Q: The target is a phage gp6-like head-tail connector protein from a Candidatus Falkowbacteria bacterium, and the binder is a 68-residue minibinder.

Target sequence: MGTYISQSDVENVFGEDNVLVWSDLDASDSVDATRIATGIATAEEDVENRFRDGDYAIPFSSALSTIKDWCAKLAGLWLYECRPKRDSDTDDEYYAKMREQVDVDIDAYTSGQRRLNLTRADSGSPRAPVVV

Starting design: SFLEKLYEALAKIIEGMSSEEGLKFLRDVRYDFAEYLEKSVKNPKERRRKFREFRKIYRELRRILLER

The predicted pose of the binder on its target:
Amino acid sequence: MGTYISQSDVENVFGEDNVLVWSDLDASDSVDATRIATGIATAEEDVENRFRDGDYAIPFSSALSTIKDWCAKLAGLWLYECRPKRDSDTDDEYYAKMREQVDVDIDAYTSGQRRLNLTRADSGSPRAPVVV
Amino acid sequence: SFLEKLYEALAKIIEGMSSEEGLKFLRDVRYDFAEYLEKSVKNPKERRRKFREFRKIYRELRRILLER
């Protein structure tokens, strides 16, 4: 279970079978739940880092569906991209476009073009005086 | 059935390969079959049933290659 998403959130985007086979690097015909959890953690940290030191408190104050959608997509793409290299060229234009669209969508919010309904970064707390 | 024909075709293809080549080929087929089902079979129950059947084929062919 991640901070914002679970394995089922990733599976809802990509399908259970894809998540199973992408996680199973040994091709041993078993889902690798530890590897899925790593992909989720990696994706959530990536999204948080893109927003860090910006307008919003990190961790995010809620798991908005927008945040969850980004994390689920990036987690599954991480699993897909970590597969052993195939002999043929990649023909996975669909997944490349998905990553591009996620990046563009996130950039709209980090640039301030669009806003999230989330707690803002702290800017007004009383500060202890500097003692000389 | 479709899956019986798939087994026969895959078995014939891997007969012409080394065990290393065959295992790599089966790994790639497994990726492609999961993706094919996601795109082509909209009923989730039917997708899972077909993939379970494919996994039986996959395990048997993998076992054969590993025993060579």
């Amino acid at each position: 279970m991640g901070t914002y998403i679970s394995q089922s959130d990733v599976e809802n985007v990509f399908g259970e079978d894809n998540v199973l086979v992408w996680s199973d690097l040994d091709a041993s015909d078993s889902v690798d739940a530890t590897r899925i959890a790593t992909g989720i953690a990696t994706a959530e940290e990536d999204v948080e880092n893109r927003f860090r030191d910006g307008d919003y408190a990190i961790p995010f104050s809620s798991a908005l569906s927008t945040i969850k959608d980004w994390c689920a997509k990036l987690a599954g793409l991480w699993l897909y991209e970590c597969r052993p290299k195939r002999d043929s060229d990649t023909d996975d234009e669909y997944y490349a476009k998905m990553r591009e669209q996620v990046d563009v969508d996130i950039d709209a919010y980090t640039s301030g073009q669009r806003r999230l309904n989330l707690t803002r970064a702290d800017s007004g707390s009383p500060r202890a005086p500097v003692v000389v | 059935s479709f899956l019986e024909k798939l087994y026969e075709a895959l078995a014939k293809i891997i007969e012409g390969m080394s065990s290393e080549e065959g295992l790599k080929f089966l790994r790639d087929v497994r990726y492609d079959f999961a993706e094919y089902l996601e795109k082509s079979v909209k009923n989730p129950k039917e997708r899972r049933r077909k993939f379970r059947e494919f996994r039986k084929i996959y395990r048997e062919l993998r076992r054969i290659l590993l025993e060579r």

How does this design sit?

A: Every structure and outcome here is a computational prediction, not a measurement. Binder helices 2 and 3 face a largely acidic surface. The binder's Y31, A34 and F51 gather around target V21, R30 pairs with target D24, and R55 and R59 pair with target D29. This design is the template until a variant improves on it.

Q: What does R27H/Y31F/Y58D do?

A: It scores far below the template. In the template, R27 lies against target P84, Y31 against target V21, W22 and R83, and Y58 hydrogen-bonds to the target's A27 backbone. The variant cannot be placed reliably, so repulsion between its new aspartate and target D29 is only a possibility.

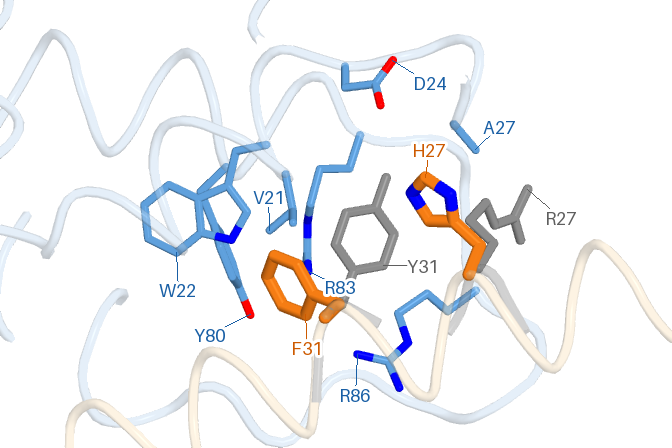
Y31F/R27H is overlaid on the template's pose, with old side chains gray, new ones orange, and target residues, including V21, W22 and R83, blue. Only one of the repeated predictions is pictured each time, with dashes for its possible hydrogen bonds; the text counts only contacts that most of the models share.

Q: And L23I/A34L?

A: This is a better predicted binder and becomes the template. L34 meets the same target residues as alanine, D17, N18 and V21, probably filling the space more fully. I23 grazes target D26 and A27, whereas leucine has no lasting contact. Neither mutation can be credited alone.

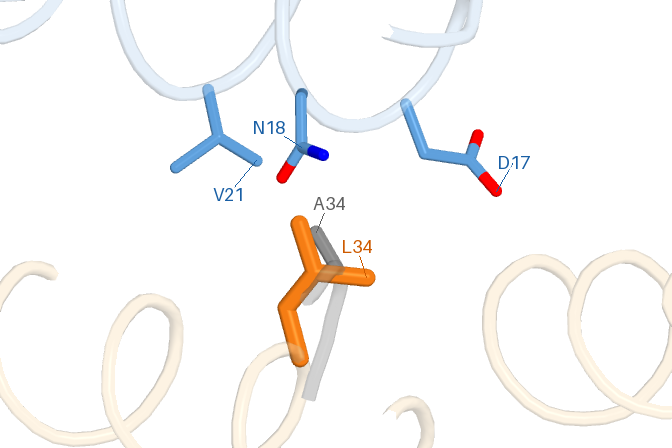
A34L is shown beside target D17, N18 and V21.

Q: How about R48H/R55L/R59Y?

A: It is predicted to diminish binding sharply. The template's R48 only brushes target D17, but R55 and R59 both form salt bridges with target D29. No dependable pose emerges for the variant, plausibly because this acidic surface needs those positive charges.

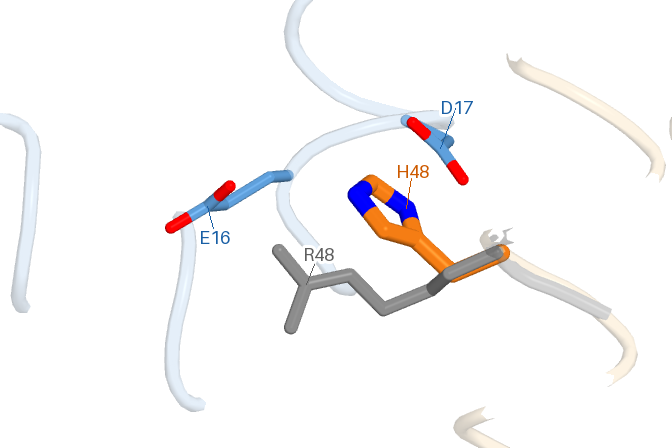
R48H is overlaid on the template's pose near target E16 and D17.

Q: What happens with E35Q/K39H?

A: The pair is predicted to boost binding, and both mutations join the template. The original E35 pairs with target R86 but sits near the target's acidic D89 and D91. Neutral Q35 hydrogen-bonds to target D89, likely relieving repulsion. Histidine moves position 39's hydrogen bond from target T90 to D91, and Y31 gains hydrogen bonds to target R83 and D89.

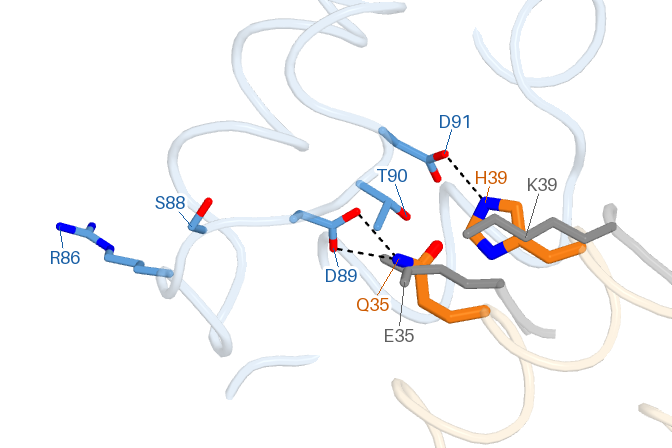
E35Q/K39H appears with target R86, D89, T90 and D91.

Q: And L34I/Y58L?

A: That makes a much poorer predicted binder. I34 keeps target D17 and V21 but misses N18. L58 gives up tyrosine's hold on target A27 and D29, including a backbone hydrogen bond that leucine's side chain cannot make. Either loss could matter.

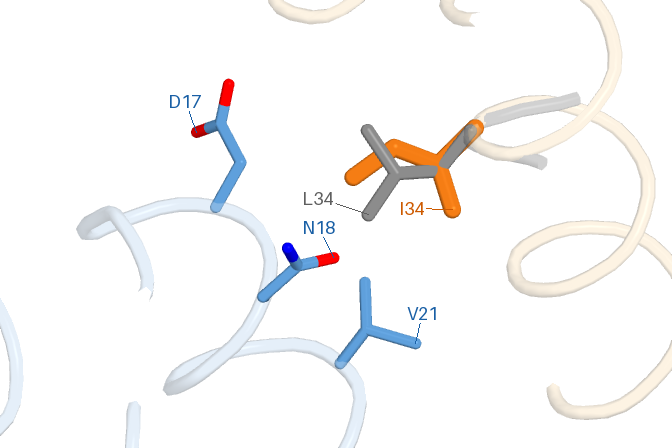
L34I is shown with target D17, N18 and V21.

Q: What about L34V/R63E?

A: It scores far below the template. V34 also loses target N18, while position 63 has no stable contact before or after. Valine and isoleucine both branch near the backbone, which may suit this helical site less well than leucine, though neither mutation is tested alone.

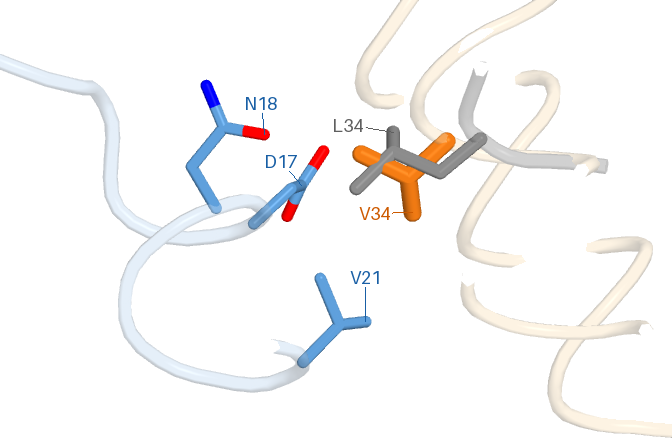
L34V appears beside target D17, N18 and V21.

Q: How does R30Y/Q35M fare?

A: Predicted binding falls steeply. In the template, R30 forms salt bridges with target D24 and D29, and Q35 hydrogen-bonds to target D89. The new arrangement is uncertain, but tyrosine lacks the charge and methionine the amide that those contacts use.

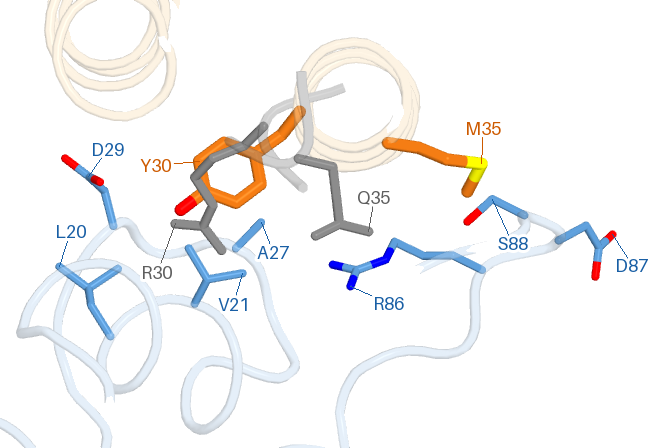
R30Y/Q35M is shown with target V21, D29, R86 and S88.

Q: And Y31D/F51Y/R59W?

A: This is a far poorer predicted binder, with no trustworthy placement. The template's Y31 and F51 rest on target V21, and R59 pairs with target D29. Adding polar groups around that valine while removing a salt bridge may be responsible.

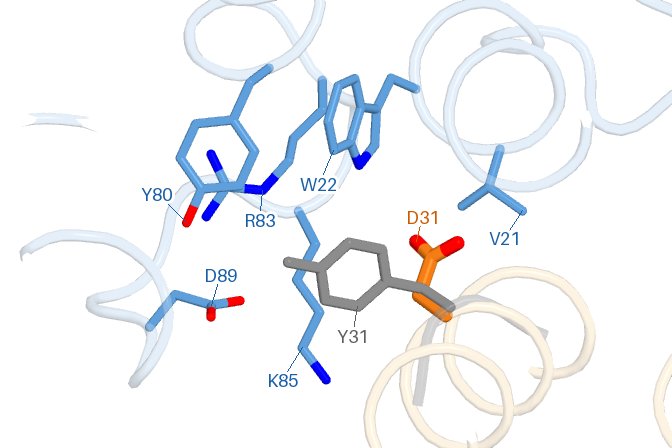
Y31D is overlaid on the template's pose near target V21, R83, K85 and D89.

Q: What comes of I23Y/D32G/R48L?

A: It is predicted to diminish binding greatly, and its pose is unresolved. In the template, D32 pairs with target K85 and R48 with target E16, while I23 skims target D26 and A27. Both binder charges disappear in the variant, and glycine may also loosen helix 2.

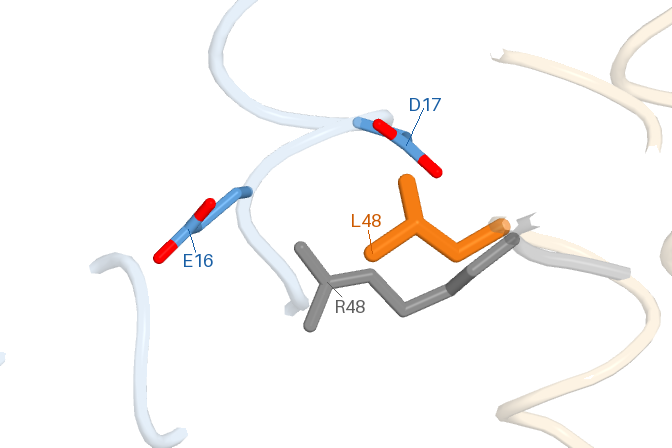
R48L is overlaid on the template's pose beside target E16 and D17.

Q: And A11K/E38Q/I64E?

A: It scores about level with the template, which stays. Q38 keeps glutamate's hydrogen bond to target N18 without placing a negative charge near target D91, but R48 loses its salt bridge to target E16. Binder positions 11 and 64 make no lasting contact either way.

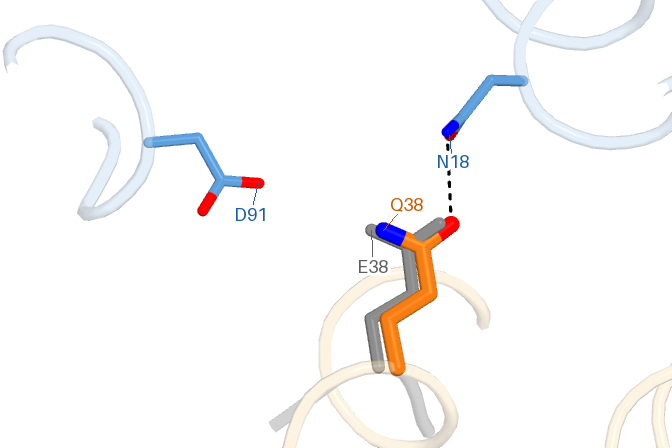
E38Q is shown with target N18 and D91.

Q: What does R30K/Y58T do?

A: It scores below the template. K30 still pairs with target D29 but loses arginine's contacts with target V21 and D24, and T58 no longer holds target A27 or D29. Charge alone seems not to reproduce arginine's several contacts, although losing tyrosine may share the blame.

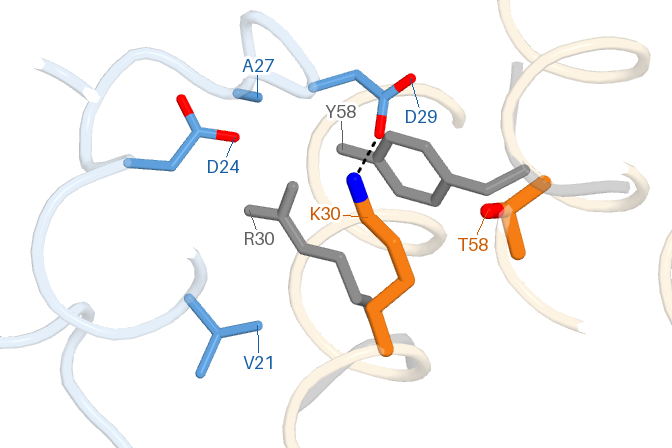
R30K/Y58T appears with target V21, D24, A27 and D29.

Q: How about I23M/R30V/R48K?

A: The result is a much poorer predicted binder. M23 and K48 keep their predecessors' contacts, whereas V30 retains only target V21, losing both salt bridges and the hydrogen bond to the target's D24 backbone. That makes R30V the likeliest cause.

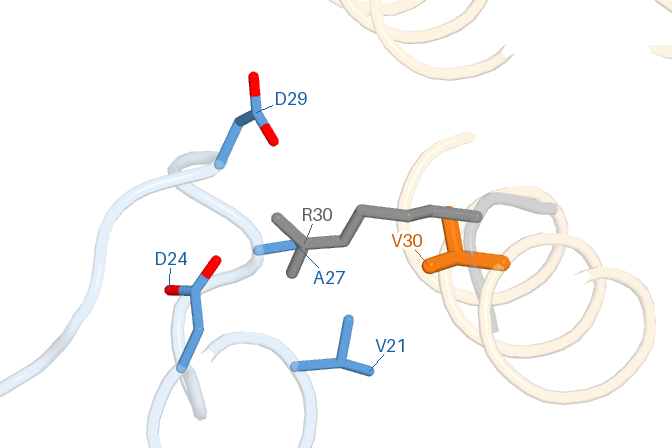
R30V is shown among target V21, D24, A27 and D29.

Q: And Y31I/R62L?

A: This pair is predicted to diminish binding. I31 touches target V21 and P84 but lacks tyrosine's hydrogen bonds to target R83 and D89. L62 leans on target S28 instead of bonding to the target's A27 backbone. The new packing apparently fails to repay the polar losses.

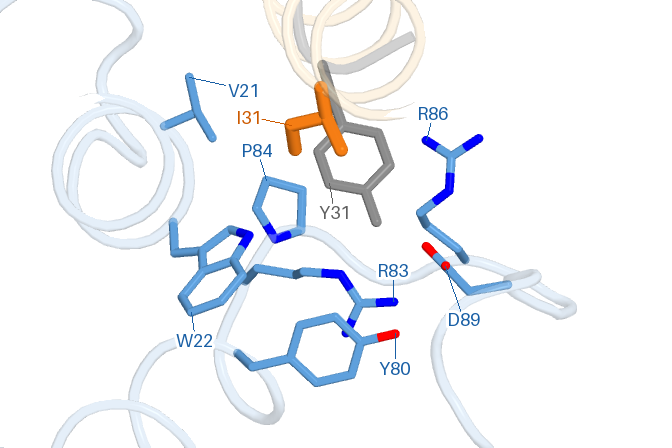
Y31I appears near target V21, R83, P84 and D89.

Q: What about K24A/Y31A/E38Q?

A: Predicted binding is essentially unchanged, so the template stays. A31 trades tyrosine's contacts for packing against target R86. Meanwhile, D32 gains a hydrogen bond to target S88, and Q35 switches from target D89 to the target's S88 and T90 backbone, perhaps compensating. Q38 keeps target N18, and position 24 has no regular partner in either form.

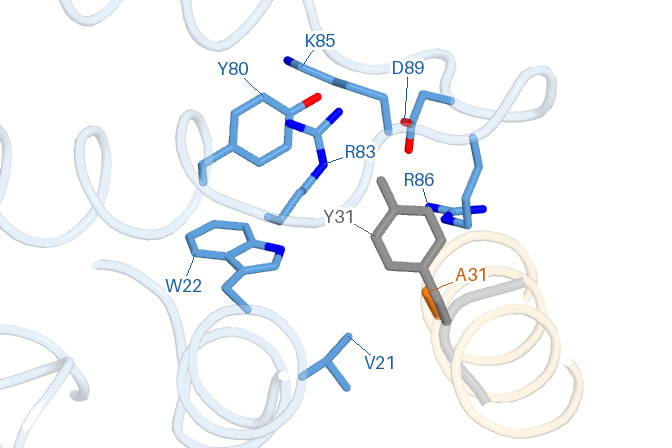
Y31A is shown with target V21, R83, R86 and D89.

Q: How does L34H/E38N/R55M fare?

A: It is a poorer predicted binder. H34 keeps leucine's partners and adds a hydrogen bond to target N18, which the shorter N38 now hardly reaches. M55 still lies against target L20 but loses arginine's salt bridge and backbone hydrogen bond to target D29. Those losses probably outweigh the gain.

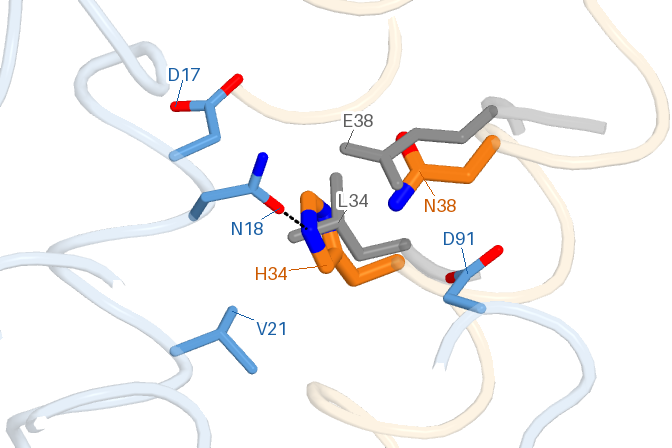
L34H/E38N appears beside target D17, N18, V21 and D91.

Q: And Y31A/E38Q/K45E?

A: It scores above the template and replaces it. Again A31 settles against target R86, Q38 keeps target N18, and D32 and Q35 gain hydrogen bonds to target S88. It differs from K24A/Y31A/E38Q only by retaining K24 and carrying E45. Neither consistently touches the target, so the contacts do not explain the advantage.

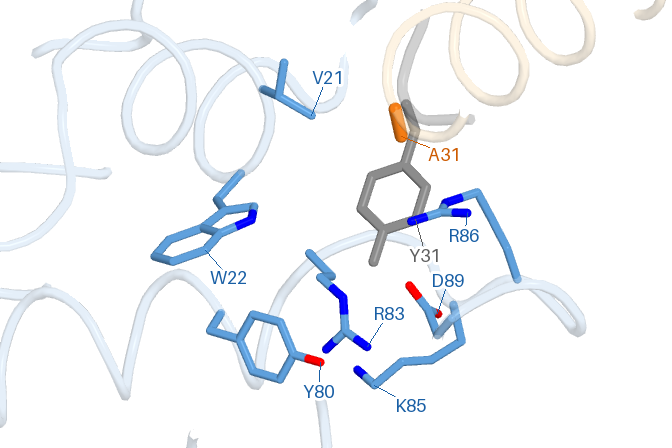
Y31A is shown near target V21, R83, K85 and R86.

Q: Which design is best overall?

A: That one, carrying L23I/Y31A/A34L/E35Q/E38Q/K39H/K45E. It is a far better predicted binder than the start, with a confidently modelled interface.

Final design: SFLEKLYEALAKIIEGMSSEEGIKFLRDVRADFLQYLQHSVKNPEERRRKFREFRKIYRELRRILLER

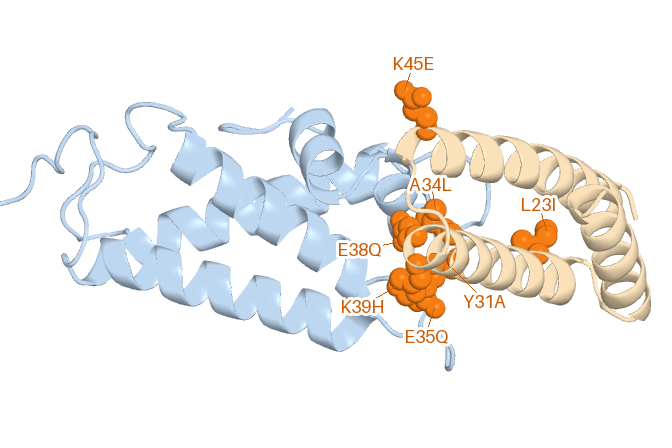
The whole complex shows the target in pale blue and the binder in pale orange, with side chains changed from the start as orange spheres.

Q: What does this target want from a binder?

A: The predictions favor arginines along the target's acidic loop: R30 for target D24, R55 and R59 for target D29, and R27 and R62 for the loop's backbone, which Y58 also hydrogen-bonds. They favor hydrophobic L34 and F51 against target V21, and polar, nonacidic Q35, Q38 and H39 toward target T90, N18 and D91, respectively. Position 31 can be small, with D32 engaging target R86 and S88.

They disfavor stripping away those arginines, shortening Y58, or putting valine or isoleucine at position 34. Because the mutations come in groups, each single-position preference remains an inference.